The target is a bacterial SMI1/KNR4 family protein.

Target sequence: MNKVELKQLLISSGVPKDLFSLDGGLPNESLCLNNADGIWEVYYSERGMKSQLQKFTSEEEACNYFYKNVLELLS

Starting nanobody, numbered sequentially along the chain: QLQLVETGGGLVKPGGSLRLSCVVSGFTVADLTMAWVRQAPGKELEWVSTIIPKFGKTYYEDSVRGRFTISTDNAKNTLYLQMSSLKPEDTAVYYCARLDLLLKWYGGGPPPWGQGTQVTVSS

A model of the two together, with the target as the first chain:
Amino acid sequence: MNKVELKQLLISSGVPKDLFSLDGGLPNESLCLNNADGIWEVYYSERGMKSQLQKFTSEEEACNYFYKNVLELLS
Amino acid sequence: QLQLVETGGGLVKPGGSLRLSCVVSGFTVADLTMAWVRQAPGKELEWVSTIIPKFGKTYYEDSVRGRFTISTDNAKNTLYLQMSSLKPEDTAVYYCARLDLLLKWYGGGPPPWGQGTQVTVSS
Repeated sequence: MNKVELKQLLISSGVPKDLFSLDGGLPNESLCLNNADGIWEVYYSERGMKSQLQKFTSEEEACNYFYKNVLELLS
Repeated sequence: QLQLVETGGGLVKPGGSLRLSCVVSGFTVADLTMAWVRQAPGKELEWVSTIIPKFGKTYYEDSVRGRFTISTDNAKNTLYLQMSSLKPEDTAVYYCARLDLLLKWYGGGPPPWGQGTQVTVSS
């Protein structure tokens, strides 16, 4: 899936918006997706720091990985 | 495995109140993120409310905020939706589900909810 599809799926299913960011940054205790110059990042943001950072060259791989991590966070 | 039974629906006049119950077996409600969703005739499934019991956090769709309250009774392993100031637009079948399984359903997985309970708000 791409970022637009991921966003629609998370919103439609009612995943609380304060649990995630699809625009990176260092929000409080959130699962984050970012793209910096073609490098996709998935990480958990807490206390102003990135943790469990994973990098991808593919939007699809990053979004699928993000989706998997949302499921784990909610389970 | 996962078993959910929604009850407490009925016919109520505008301005009335109902409490929906979702009795759960196969997992512990207190450990999981739970949601209420609803579907009106001919409409798509609509998210209503979410509770994260371990963080003590509740979330509501804008149209129900201030009128509906989601809660759990952990001793009874039961999820509730207290509805007040009911309006005709609240008429729907209401379902409860684990939020992670609801997310999987939008991704092409099986329906995560029980049979649902009908709420009808009419004069």

All structures and outcomes are computed rather than measured, with changes in binding reflecting how a structure prediction model rates each mutant's interface.

## Mutant 1: Y59K

Problem: The starting design is the first reference. Its CDR2 residue Y59 rests against target P16 and D18 and hydrogen-bonds to D18. How does Y59K fare?

Solution: It ranks worse, so Y59 stays. The model cannot place the mutant reliably. Lysine could in principle pair with D18, but probably cannot replace a ring lying against proline.

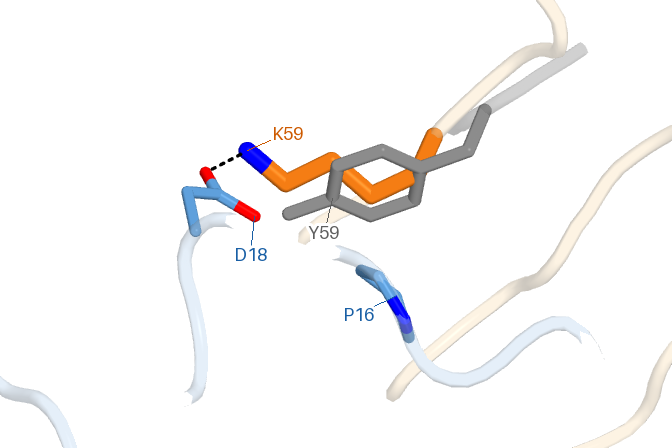
Y59K beside target P16 and D18, with the old side chain gray, the new one orange and target residues blue. These views use one predicted model apiece and draw its polar contacts as dashes; only those that persist from model to model count as bonds in the text.

## Mutant 2: D100E

Problem: In CDR3, D100 touches L74 and S75 at the target's C-terminus. What does D100E do?

Solution: It outperforms the reference in silico and replaces it. E100 touches the same two residues, so the contacts alone do not explain the gain. Its extra methylene may let it reach them more comfortably.

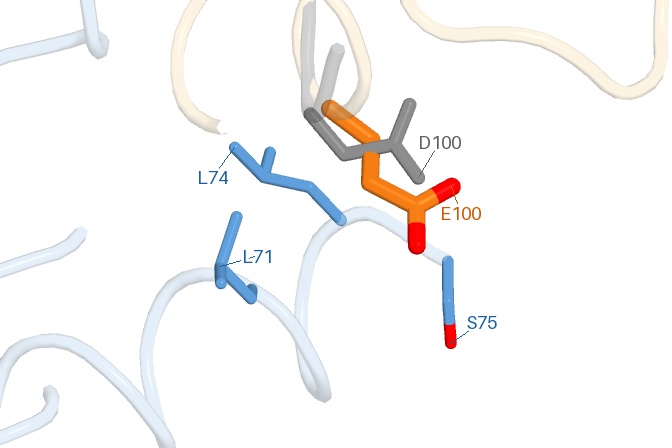
D100E with target L71, L74 and S75.

## Mutant 3: L102M

Problem: CDR3 residue L102 lies against target S13. How does L102M compare?

Solution: This mutant ranks worse, and L102 is retained. M102 still meets S13 and adds a backbone hydrogen bond to it. Other hydrogen bonds appear too, but binder K57 and Y59 lose their polar links to target D18, and E100 leaves target L74. The flexible methionine may shift the binder at a net cost.

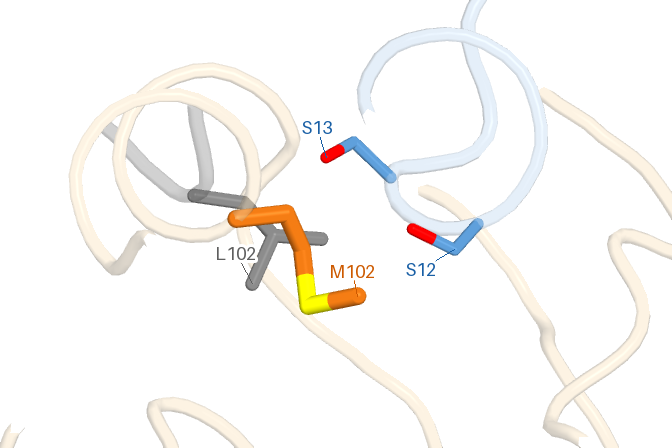
L102M with target S12 and S13.

## Mutant 4: Y59I

Problem: Binder Y59 contacts target P16 and D18, hydrogen-bonding to the latter. What follows from Y59I?

Solution: The mutant underperforms heavily in silico and is set aside. No dependable binding arrangement emerges. Taken with Y59K, this suggests that neither charge nor hydrophobicity alone substitutes for tyrosine's ring and hydroxyl.

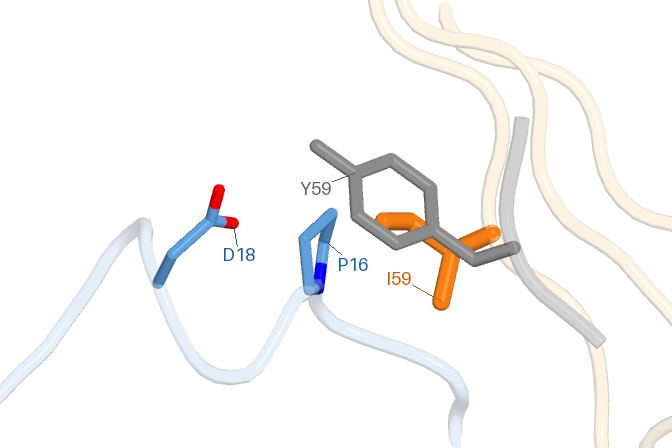
Y59I with target P16 and D18.

## Mutant 5: K57Y

Problem: K57 in CDR2 forms a salt bridge with target D18. Where does K57Y rank?

Solution: It ranks far worse, so K57 remains. The modelled complex is too uncertain to supply contacts. Losing a positive charge near the acidic D18 is a plausible cause, as is the added bulk.

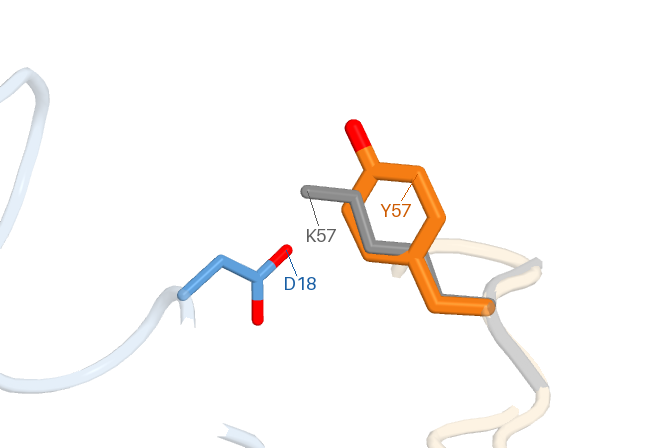
K57Y laid onto the reference's pose, with target D18.

## Mutant 6: K104Y

Problem: CDR3 residue K104 leans on L71 in a target helix. What is the effect of K104Y?

Solution: It underperforms by a wide margin in silico and is dropped. Its placement on the target is uncertain. Lysine's slender hydrocarbon stem may lie along L71 in a way that a rigid ring cannot.

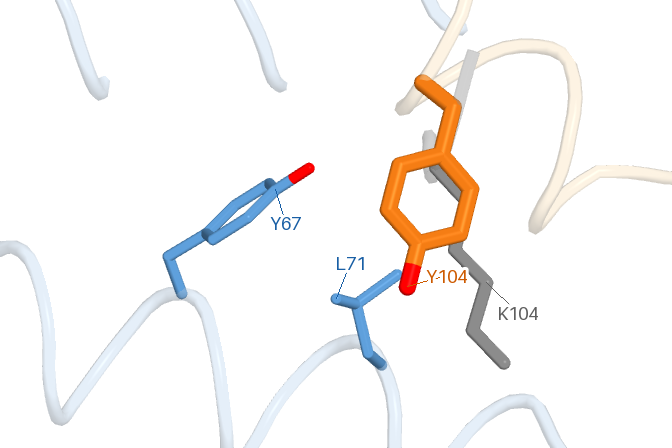
K104Y with target Y67 and L71.

## Mutant 7: E100G

Problem: Binder E100 sits against target L74 and S75. How does E100G fare?

Solution: The ranking is far worse, and E100 stays. G100 loses both contacts and only grazes target L71. Glycine may also loosen the loop, but together with D100E the result suggests that reach matters here.

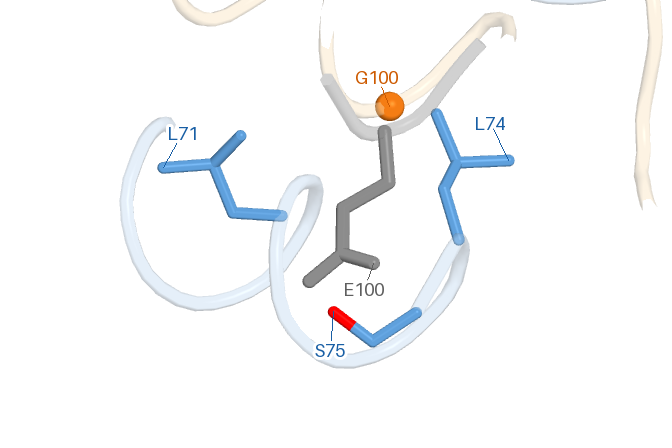
E100G with target L71, L74 and S75.

## Mutant 8: T50D

Problem: In the reference, CDR2 residue T50 hydrogen-bonds to the backbone of target G14. What happens with T50D?

Solution: It ranks far worse and is not kept. The model finds no convincing way to dock it. Charged aspartate cannot donate a hydrogen bond as threonine's hydroxyl does, and is probably costly to bury against this target loop.

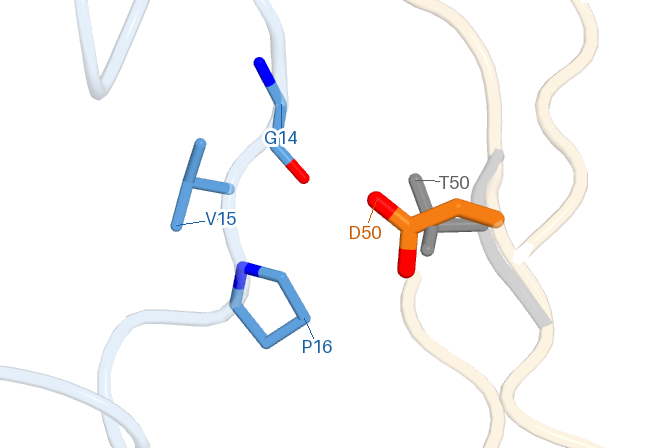
T50D laid onto the reference's pose, with target G14, V15 and P16.

## Mutant 9: L103W

Problem: CDR3 residue L103 nestles among target L9, S13, V15, Y67, V70 and L71, and its backbone hydrogen-bonds to Y67. How does L103W compare?

Solution: In silico it greatly underperforms the reference, which stands. No trustworthy pose results. Leucine probably already fills this mostly hydrophobic pocket between helices, leaving too little room for tryptophan.

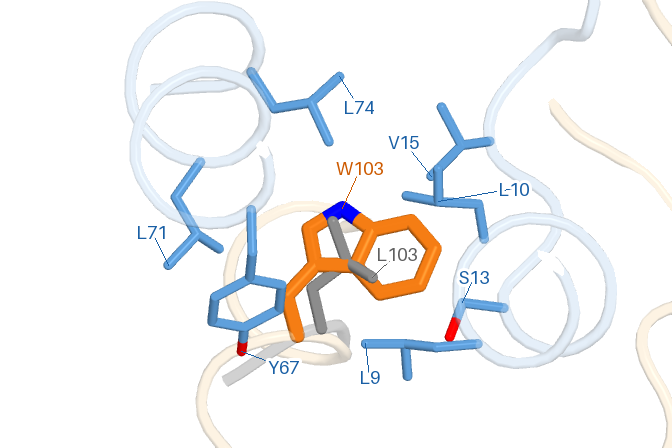
L103W laid onto the reference's pose, with target L9, L10, S13, V15, Y67, L71 and L74.

## Mutant 10: F55R

Problem: F55 in CDR2 has no consistent contact with the target. What does F55R do?

Solution: It ranks better and joins D100E in the reference. R55 brushes target L19, Y44 and L73, while binder Y106 loses its contact with target L9. Such light touches explain little, though arginine may suit an exposed rim better than phenylalanine.

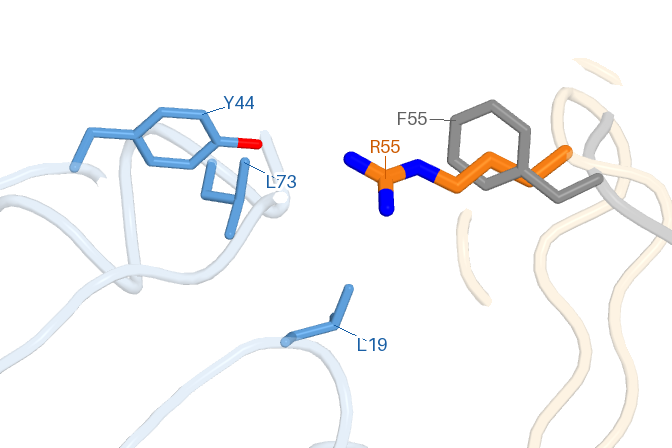
F55R with target L19, Y44 and L73.

## Mutant 11: L99H

Problem: CDR3 residue L99 presses against target L74. Where does L99H rank?

Solution: Far worse, so L99 is kept. H99 still touches L74, reaches target P16 and hydrogen-bonds to the backbone of target G14. Among other rearrangements, binder Y59 loses its hydrogen bond to target D18, and E100 leaves L74. Burying a polar ring may cost more than the new contacts return.

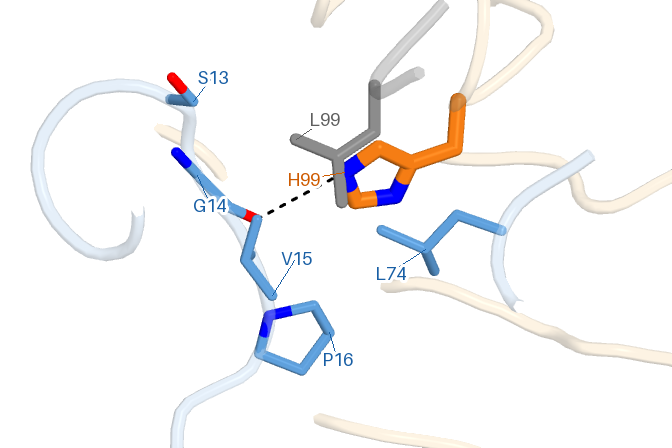
L99H with target S13, G14, V15, P16 and L74.

## Mutant 12: W105Y

Problem: W105 in CDR3 makes no lasting target contact. What is the effect of W105Y?

Solution: The mutant outperforms the reference in silico, and the edit is carried forward. Y105 makes no lasting contact either, so the interface offers no direct explanation. An effect on the shape of CDR3 is possible.

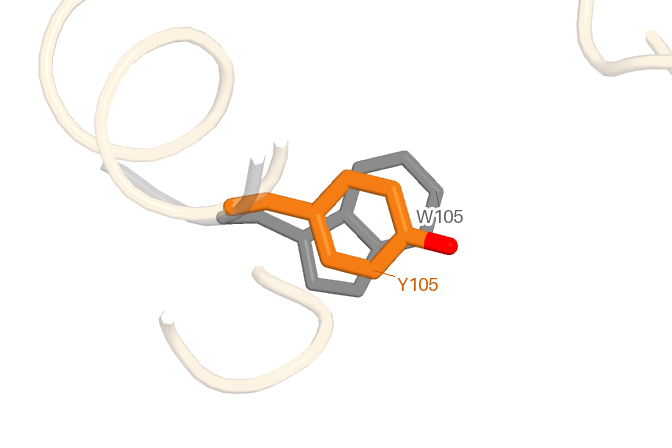
W105Y, with no target residue close enough to be drawn.

## Mutant 13: T33F

Problem: CDR1 residue T33 touches target L74. How does T33F fare?

Solution: It ranks better and becomes the reference. F33 has the same partner, L74, and its broad nonpolar ring probably covers that leucine more fully than threonine does.

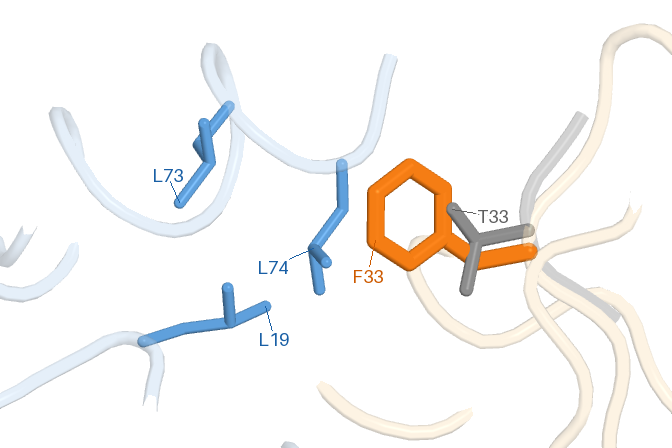
T33F with target L19, L73 and L74.

## Mutant 14: T50Y

Problem: Binder T50 now touches target P16 as well as hydrogen-bonding to the G14 backbone. What follows from T50Y?

Solution: It underperforms severely in silico, leaving T50 in place. Y50 rests on G14 and hydrogen-bonds to the backbones of target S13 and G14, but no longer meets P16. Binder L103 gains target V15, while L102 loses S13. With T50D, this suggests a site suited to a small, uncharged side chain.

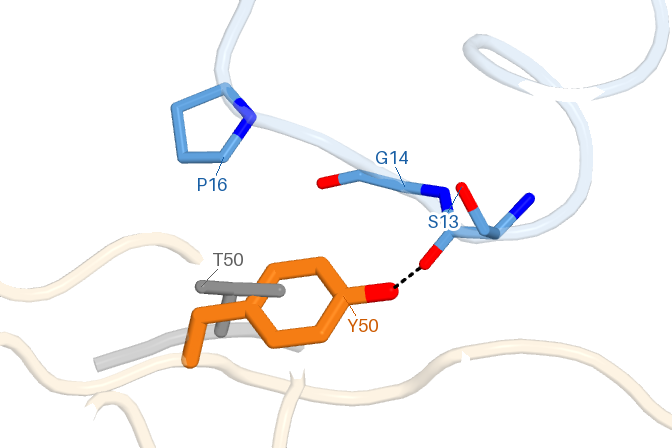
T50Y with target S13, G14 and P16.

## Mutant 15: F33M

Problem: Binder F33 lies against target L74. How does F33M compare?

Solution: It ranks far worse, and F33 stays. M33 contacts target L71 instead, and binder L103 loses target V70. Since phenylalanine ranks above both threonine and methionine, its flat, rigid shape probably matters beyond simple hydrophobicity.

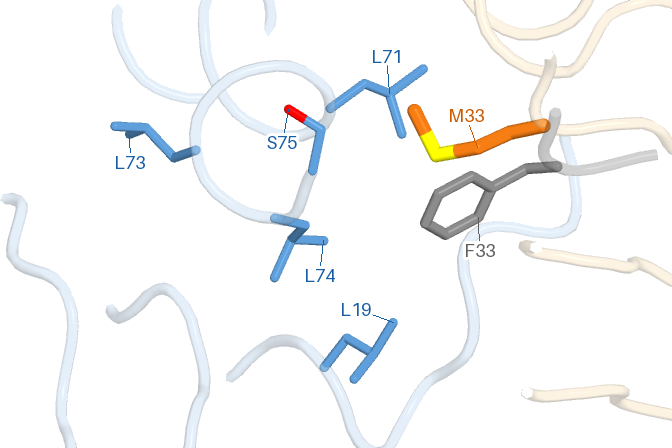
F33M with target L19, L71, L73, L74 and S75.

## Mutant 16: R98I

Problem: R98, at the base of CDR3, only skims target L74 and S75. What does R98I do?

Solution: The mutant strongly underperforms in silico and is discarded. I98 has no regular target contact. Although new contacts form elsewhere, binder L99 and E100 both lose target L74, and Y59 loses its hydrogen bond to target D18. Arginine may therefore hold its neighbours in position.

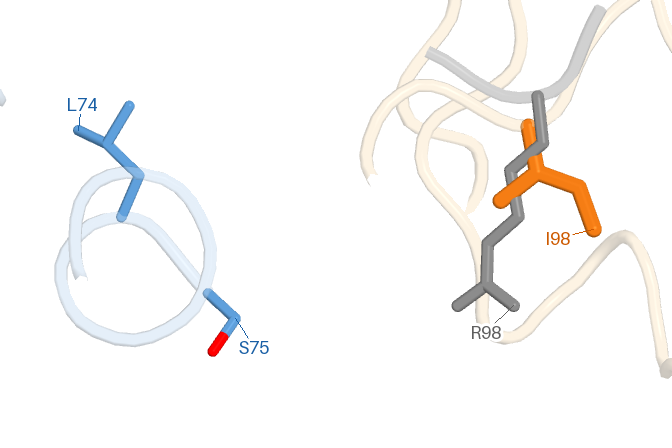
R98I with target L74 and S75.

## What the predictions favor

The best design carries T33F/F55R/D100E/W105Y and ranks far better than the start, with a confidently predicted interface.

Final sequence: QLQLVETGGGLVKPGGSLRLSCVVSGFTVADLFMAWVRQAPGKELEWVSTIIPKRGKTYYEDSVRGRFTISTDNAKNTLYLQMSSLKPEDTAVYYCARLELLLKYYGGGPPPWGQGTQVTVSS

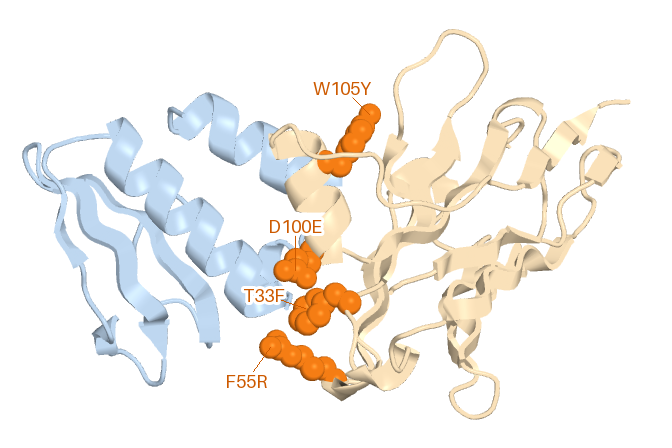
The whole final complex, with the target pale blue, the binder pale orange and the side chains of T33F/F55R/D100E/W105Y as orange spheres.

The predictions favor a binder that fits closely over the target's hydrophobic helices. Binder L103 occupies the pocket lined by target L9, L10, Y67, V70 and L71, with K104 alongside L71. Around target L74, the preferred binder side chains are an aromatic F33, an aliphatic L99 and a long acidic E100. Along the target stretch from G14 to D18, a small hydroxyl-bearing T50 and the ring and hydroxyl of Y59 are favored, with L102 against nearby target S13.

At the margins, the predictions favor R55 and Y105 and the retention of K57 and R98, although none is a firm contact in the final model. They disfavor large rings at binder positions 50, 103 and 104, a negative charge at 50, histidine at 99, glycine at 100 and methionine at 33 or 102. Extra hydrogen bonds bring no predicted benefit in mutants that also lose established contacts.